# Tuning a minibinder against an RsbRD domain protein

The target is an RsbT co-antagonist protein RsbRD N-terminal domain-containing protein from Desulfobulbaceae.

Target sequence: MTLEQFLAENKGELQDRWVDRVLDSYAGDAATIFKGEQDRFANPVGYNTRHTLTAIYSLLFDQPEVDLQRLKAELETFIKIRAVQTFTPASAVGFIYDLKAVVRHAVGKQRDLTVSQEEWANFHDTLDQLALVVFDLYMASRERLFQAHLNEIKTMNHMLTKHGCPSAGLVDKTTQLMADVQPLHTQSNEAR

Starting minibinder: MKKVIKKLKKSASKYKKKFKELLLSLDEDDTLKELVDKVLEHFPGIDIGIALIYAGRIQELYDDDDPDIDEDDAIKLLANLERYYEANVN

This is the structural model for those sequences.
């Protein structure tokens, strides 16, 4: 039995273990709550995580060809939600490496299964490339959040400069007195 | 799904304060952004990504065309949100 056959034939168990391991990234009692009943209303976080990770697993290992466009779309959706959560960057993107651990453990428990070095190399190369895609998606989401904060800072600085410290010292008392002629609205285009 | 939310609002007095306050604040015209803001307002300190997930499910409660969604789904959702909040934030 090849590693590819093992991953397809055991997908239910491997998907379940992967979901559980990823849900363990949530603190204490949250992880327990999210591992509960699999219903989109009774357990929306657990359901969303399971739905996404099982889809990603099936796209990788339960199809004759990898549909890269669908795979990237599932990853992007999942990562956008994780990027706004309070995870460290490593925790937010590390769910790919959780799958490596799950598969290594499951193969190790199969006493009669020997995976060749080439099979392992292909598996790791696939997941390593996906981890880089995930990293890019995460950074794109974080950059968008950073730009939104930068725009807020620009707006606040413009307002503070307009209403802010007129005590610029002895050099600019005349400039301060003329500050009532101010183009607050011309300093920056309005926020978008 | 006006009917589901409307039915729950009629019996709102029997639920805990945060559950009731969020429920009574829901508007059929709420956008996802407004729902996220409402979840965060009534359950302060929840992770925003988690709030987004709950808000998306609340938005599904407004879908009048889904025959599989009922009052019990809304109760389960808000109860799960409250359990998460009590265990991890409050």

All structures and binding effects below, however plausible, are computed predictions rather than measurements.

## 1. Candidate K18R/I50V

Following K18R/I50V, predicted binding to the target is enhanced over the starting design. Binder position 18, in helix 2, has no stable contact with the target as either lysine or arginine. In helix 4, I50 packs against target Y26, F34 and V45, whereas the smaller valine only grazes these residues and Q85. Binder D47 also loses a hydrogen bond to target T86.

These lighter contacts do not explain the gain. Valine may relieve crowding, but neither mutation is tested alone, so the credit cannot be assigned. Both carry forward in what is now the current lead.

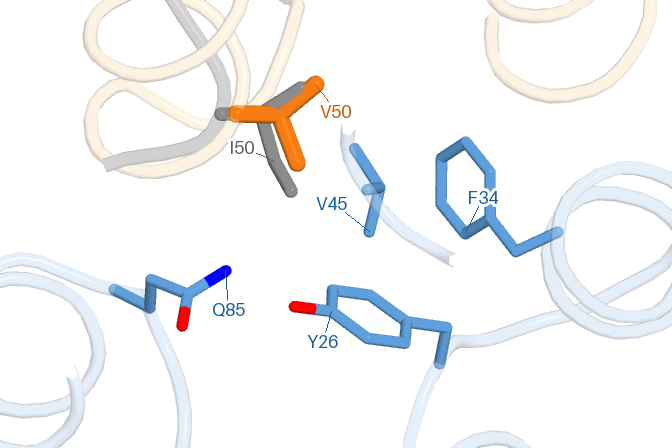
I50V beside target Y26, F34, V45 and Q85, with the old side chain in gray, the new one in orange and target residues in blue. These views use one predicted model apiece and draw its polar contacts as dashes; only those that persist from model to model count as bonds in the text.

## 2. Candidate I53L

Incorporating I53L is predicted to boost affinity. In helix 4, the isoleucine packs against target P44, V45 and I81. Leucine keeps this largely hydrophobic patch and also reaches N48. The two side chains are the same size, but leucine branches farther from the backbone and generally suits a helix better, which may let it seat more comfortably.

The surrounding contacts adjust too. Binder R57 gains a hydrogen bond to the backbone of target F41, binder K76 forms a salt bridge with target D39, and binder L77 packs on target A42. In exchange, R57 gives up its packing on target R40 and its hydrogen bond to target N48, and binder E60 loses its salt bridge to R40. This candidate becomes the current lead.

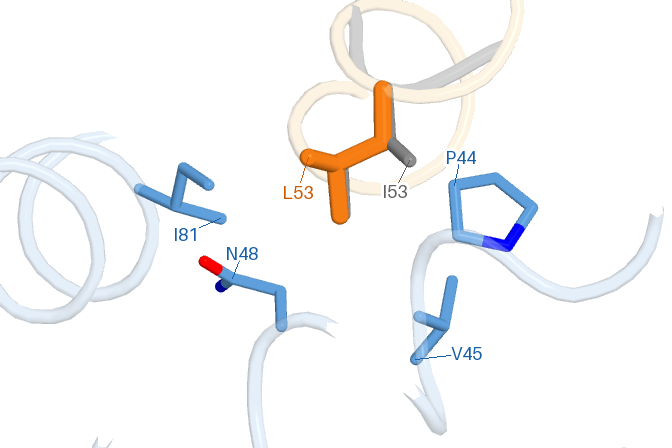
I53L among target P44, V45, N48 and I81, with the old binder laid onto the new pose.

## 3. Candidate I48M/L53I

The predicted effect of I48M/L53I is strongly unfavorable for binding. At binder position 48 in helix 4, methionine packs on target V84, which isoleucine hardly reaches. Restoring isoleucine at 53, however, loses target N48, along with the hydrogen bond from binder R57 to the target F41 backbone and the salt bridge from binder K76 to target D39.

This undoes much of the previous rearrangement and probably accounts for part of the drop, although M48 may contribute. Neither mutation is kept.

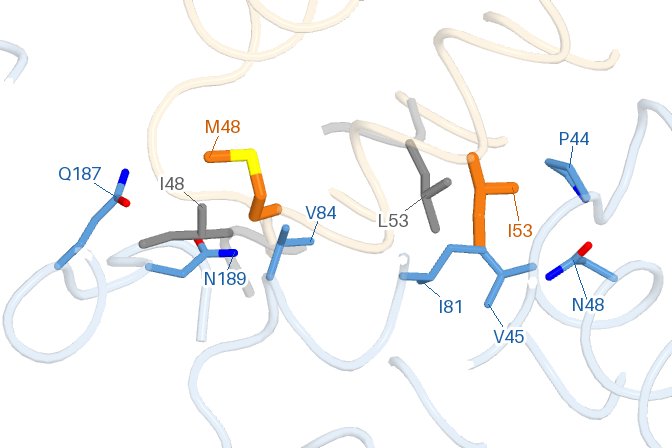
L53I and I48M with target P44, V45, N48, I81, V84, Q187 and N189.

## 4. Candidate R57W

With R57W, modelled target engagement is greatly reduced relative to the current lead. Binder R57, in helix 4, packs on target F41 and P44 and hydrogen-bonds to the backbone of R40 and F41. Arginine suits such a loop because its long stem can lie against nonpolar groups while its tip donates to exposed carbonyls.

Tryptophan packs on target P44 and I81 but makes none of those hydrogen bonds, and the pose shifts. New salt bridges from binder E60 and D66 to target R40 evidently do not compensate. R57 stays.

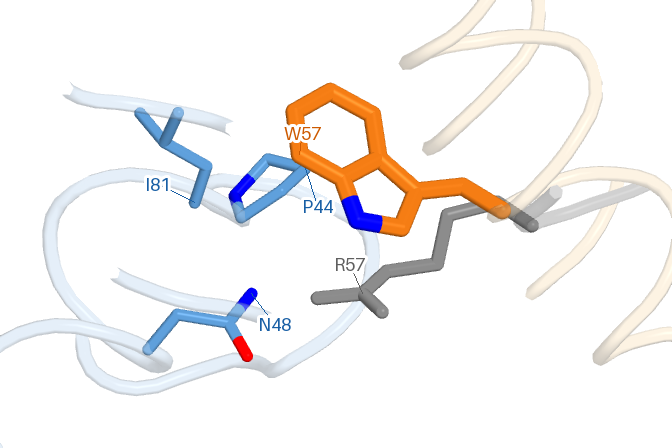
R57W near target P44, N48 and I81, with the old binder laid onto the new pose.

## 5. Candidate K76N

Predicted binding with K76N worsens. Binder K76, in helix 5, forms a salt bridge with D39 in the target loop. The shorter, neutral asparagine only brushes D39 and A42, and the lost charge pairing is the likely cost. A new contact between binder E60 and target H185 does not make up for it, so the lysine is retained.

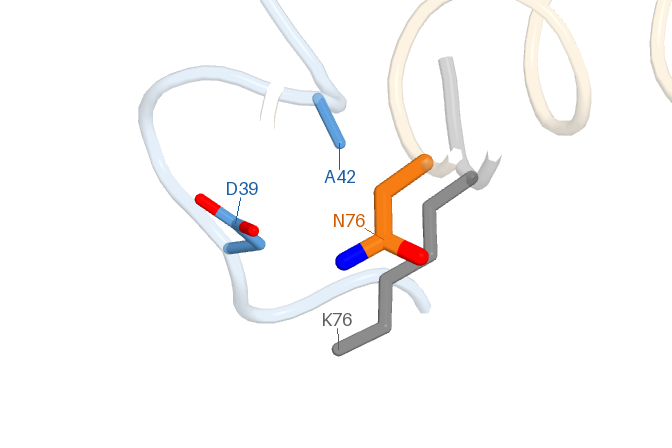
K76N beside target D39 and A42.

## 6. Candidate V50L

Following V50L, predicted binding is sharply reduced. In the current lead, binder V50 has settled against target Y26, F34 and V45. Leucine, though larger, makes only glancing contact with them and with Q85. Binder L53 also loses its packing on target P44, R57 loses its hydrogen bond to the target F41 backbone, and D47 switches its hydrogen bonding from target Q85 to T86.

The same isoleucine-to-leucine preference seen at 53 therefore cannot be assumed elsewhere. Position 50 seems to suit a compact side chain, with a longer one disturbing how helix 4 sits. Valine remains.

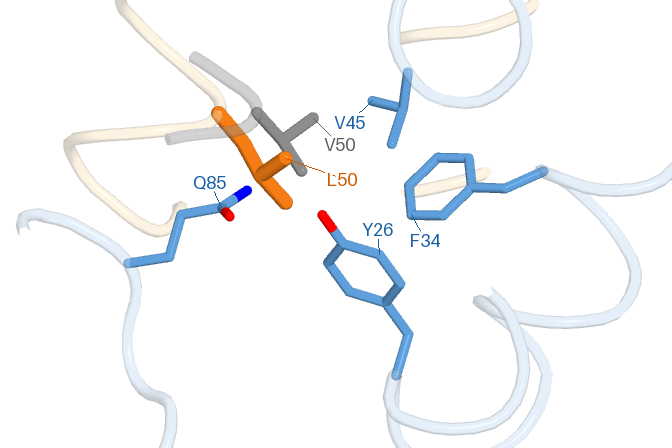
V50L with target Y26, F34, V45 and Q85.

## 7. Candidate D73F

Incorporating D73F is expected to reduce affinity severely. Binder D73, in helix 5, packs on target F41 and lies close to the like-charged D39. Phenylalanine would remove that repulsion and offer an aromatic partner, yet the model finds no reliable binding mode. The ring may be too bulky here, though there are no dependable new contacts to check this against. D73 is kept.

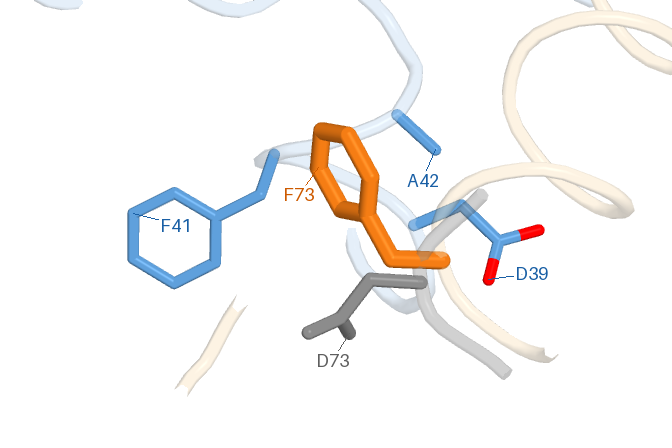
D73F near target D39, F41 and A42.

## 8. Candidate R57W/A87K

The computed effect of R57W/A87K on binding is highly unfavorable. Tryptophan again trades the arginine's backbone hydrogen bonds for packing on target P44 and I81. Near the end of binder helix 5, A87 rests on target D29. A lysine could in principle pair with that acid, but the binder adopts a different pose in which K87 has no lasting target contact.

R57W alone already causes a large predicted loss, so this candidate says little about A87K. The current lead stands.

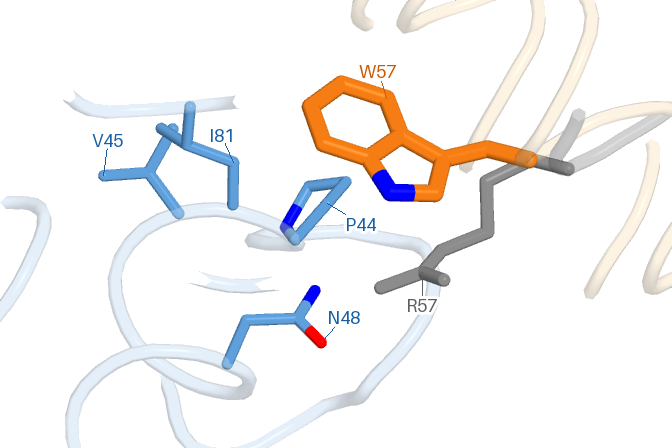
R57W with target P44, V45, N48 and I81, with the old binder laid onto the new pose.

## 9. Candidate L53I/A87K

With L53I/A87K, predicted engagement falls far below that of the current lead. Binder K87 now packs on target D29 and I33, without forming a salt bridge, and the pose shifts. As in candidate 3, I53 lacks the contact with target N48, while binder R57, K76 and L77 lose their respective links to the target's F41 backbone, D39 and A42.

The recurring pattern suggests that leucine at 53 helps align the binder with the target loop. The lysine's share of the drop is unresolved, and both mutations are discarded.

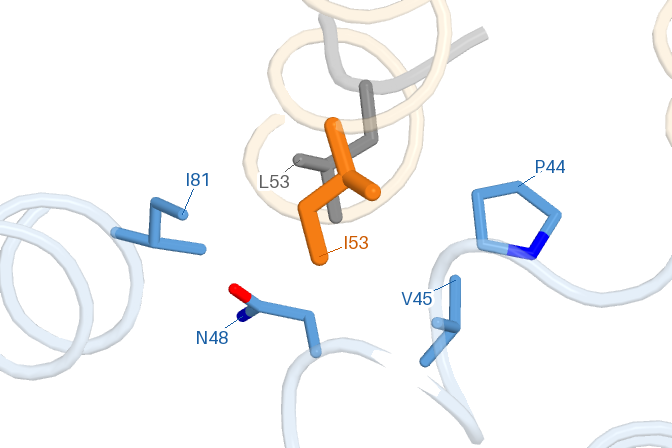
L53I among target P44, V45, N48 and I81.

## 10. Candidate L32P/R57I

Modelled binding with L32P/R57I worsens drastically. Binder L32 has no regular contact with the target, but it lies in helix 3, where proline could disrupt the backbone hydrogen bonding. Isoleucine at 57 cannot reproduce the arginine's hydrogen bonds to target R40 and F41. No convincing complex emerges, and either mutation could be responsible. Neither carries forward.

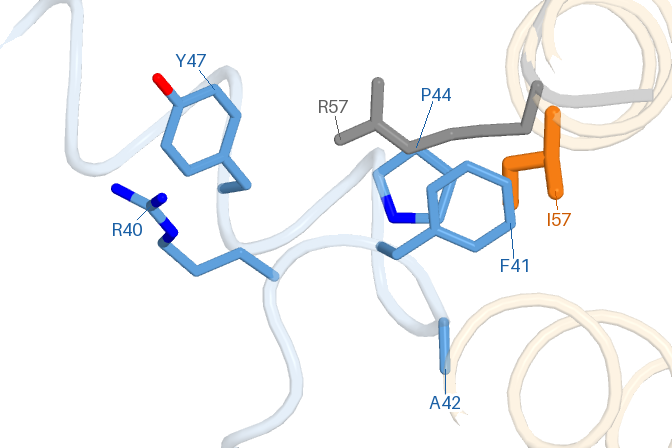
R57I near target R40, F41, A42, P44 and Y47, with the variant laid onto the earlier design's pose.

## 11. Candidate A87N

Following A87N, binding to the target is predicted to be reduced. Binder A87 packs on target D29, whereas asparagine lies against I33, and the neighboring binder N88 gains contact with target A30. A polar amide is a poor partner for isoleucine, and asparagine supports a helix less well than alanine does. Either could explain the decline, and alanine stays.

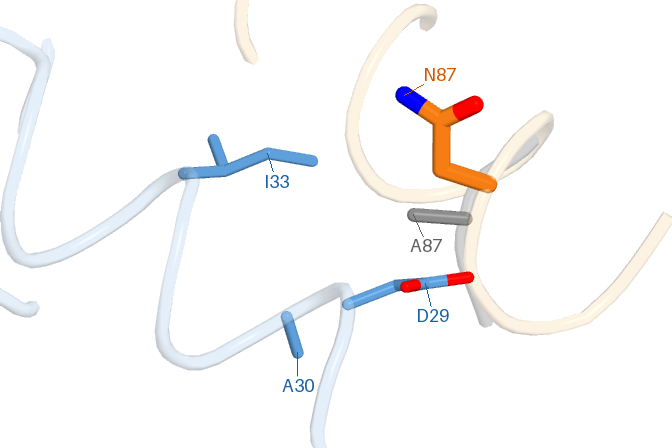
A87N beside target D29, A30 and I33.

## 12. Candidate L52D

Incorporating L52D is predicted to cut affinity steeply. Binder L52 makes no persistent target contact, yet with aspartate in its place the binder cannot be placed with confidence. Lost interface contacts at this position cannot be the explanation. The leucine may instead support helix 4, which carries V50, L53 and R57, and a charged residue may unsettle that packing. L52 is retained.

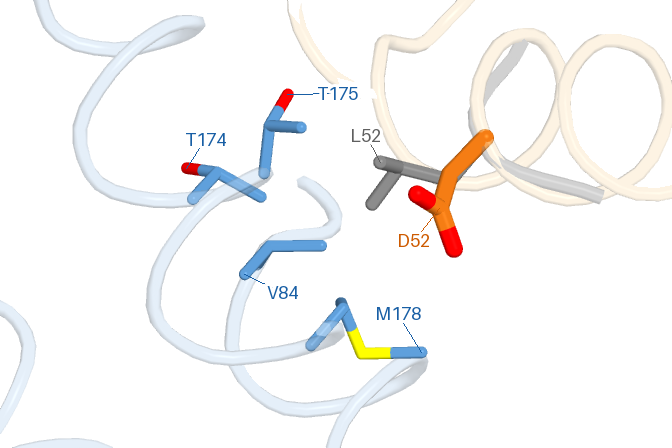
L52D with target V84, T174, T175 and M178, with the variant laid onto the earlier design's pose.

## 13. Candidate L32T/Y54M

The predicted effect of L32T/Y54M is very unfavorable for binding. Binder Y54, in helix 4, packs on target P44, and aromatic rings make good partners for proline. Methionine lacks that flat face, while threonine at 32 puts a smaller, more polar residue into helix 3. With no trustworthy pose, a loss at the interface cannot be separated from damage to the fold. The current lead is unchanged.

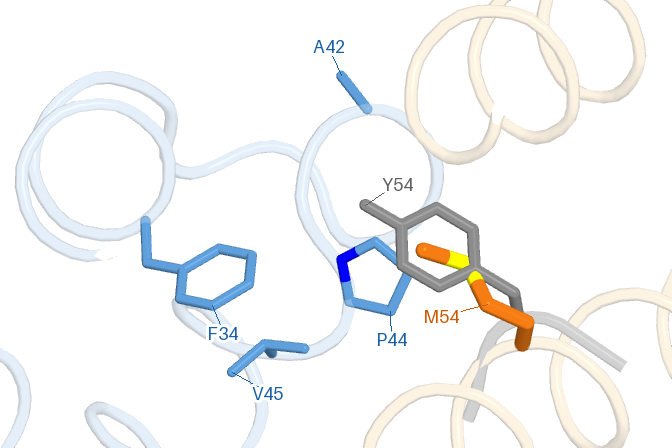
Y54M near target F34, A42, P44 and V45.

## 14. Candidate L52K/R57N

With L52K/R57N, computed engagement is much lower than for the current lead. Lysine places a charge at binder position 52, opposite in sign to the aspartate tried earlier. Asparagine at 57 can donate hydrogen bonds but is probably too short to reach the target R40 and F41 backbone as arginine does. No clear binding mode is found, and the pair is dropped without either mutation being singled out.

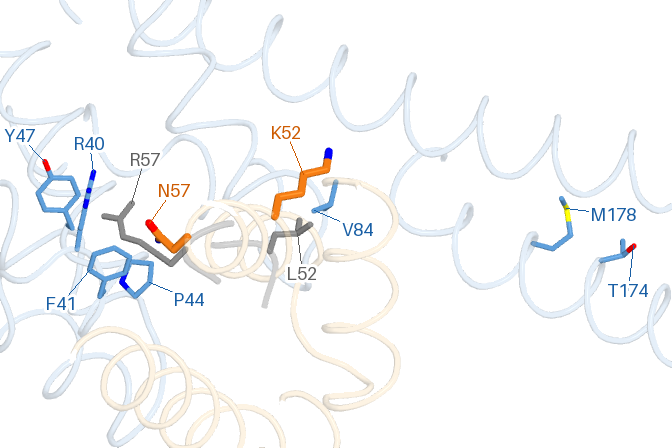
R57N and L52K with target R40, F41, P44, Y47, V84, T174 and M178.

## 15. Candidate R57K/R83F

Predicted binding with R57K/R83F deteriorates badly. Lysine preserves the charge at binder position 57 but lacks the broad guanidinium group that engages the target backbone. In helix 5, binder R83 packs on target I33 and forms a salt bridge with E37, and phenylalanine could supply only the packing.

The complex cannot be modelled reliably. Because the mutations come together, this does not show that lysine alone would fail at 57. Both arginines stay.

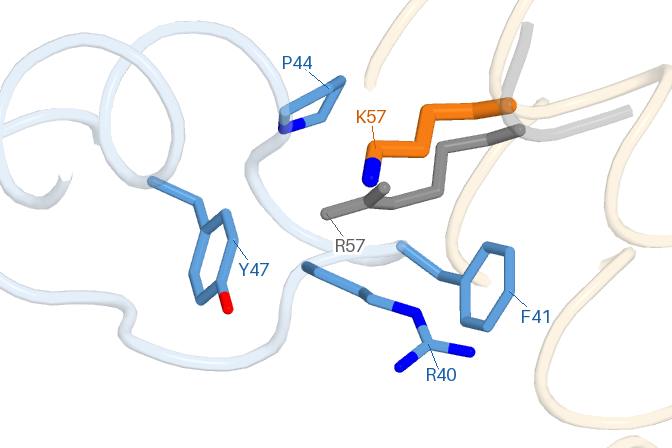
R57K beside target R40, F41, P44 and Y47.

## 16. Candidate V50W/Y54Q

Following V50W/Y54Q, predicted binding is greatly reduced. Tryptophan brings a large ring to the site where binder V50 meets target Y26, F34 and V45, and where even leucine fares poorly. Glutamine removes the aromatic surface that binder Y54 presents to target P44. Crowding and lost packing are both plausible, but no credible pose is available to distinguish them. Neither mutation is adopted.

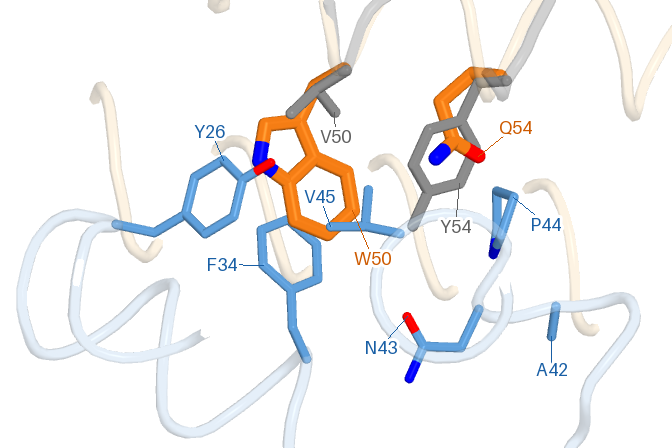
V50W and Y54Q with target Y26, F34, A42, N43, P44 and V45, with the variant laid onto the earlier design's pose.

## 17. Candidate D47N

Incorporating D47N is expected to lower affinity substantially. Binder D47, in the loop just before helix 4, packs on target Q85 and hydrogen-bonds to it. Asparagine does the same, and binder N80 gains contact with target E37, so the contacts do not account for the loss. The charged carboxylate may accept a stronger hydrogen bond or better stabilize the start of the helix. D47 is kept.

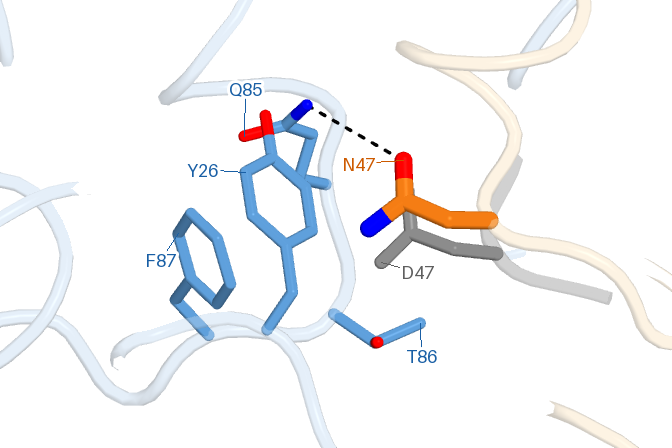
D47N near target Y26, Q85, T86 and F87.

## The resulting design

The best design overall is candidate 2, which carries K18R/I50V/I53L. Its predicted binding is far better than that of the starting minibinder, and its interface is modelled with confidence.

Final sequence: MKKVIKKLKKSASKYKKRFKELLLSLDEDDTLKELVDKVLEHFPGIDIGVALLYAGRIQELYDDDDPDIDEDDAIKLLANLERYYEANVN

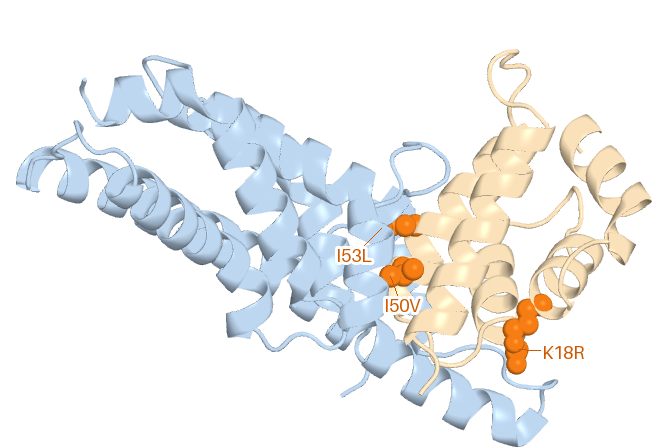
The whole final complex, with the target in pale blue, the binder in pale orange and side chains that differ from the start as orange spheres.

## What this target wants

The predictions favor a binder whose helices 4 and 5 fit closely around the target loop at D39 to A42 and the adjoining P44 and V45. On helix 4, they favor a compact valine at 50 against target Y26, F34 and V45, leucine at 53 against P44, V45, N48 and I81, and arginine at 57 to hydrogen-bond to the R40 and F41 backbone. Binder Y54 covers target P44, while binder E60, L61, I69, D73 and L77 surround target F41, although most of these are not tested individually.

Around this center, the preferred binder residues are aspartate at 47 by target Q85, lysine at 76 opposite D39 and a small alanine at 87 against D29. Binder R83 pairs with target E37 and Y84 packs on target A30 and F34, but their separate contributions are unknown.

The predictions argue against longer side chains at binder position 50, large rings at 57 or 73, and neutral amides in place of D47 or K76. They also suggest keeping L52 hydrophobic and treating L32 with caution, even though neither has a stable contact with the target. In these models, an extra contact or a removed repulsion is no guarantee of improvement, and what seems to matter most is keeping the binder aligned with the target loop.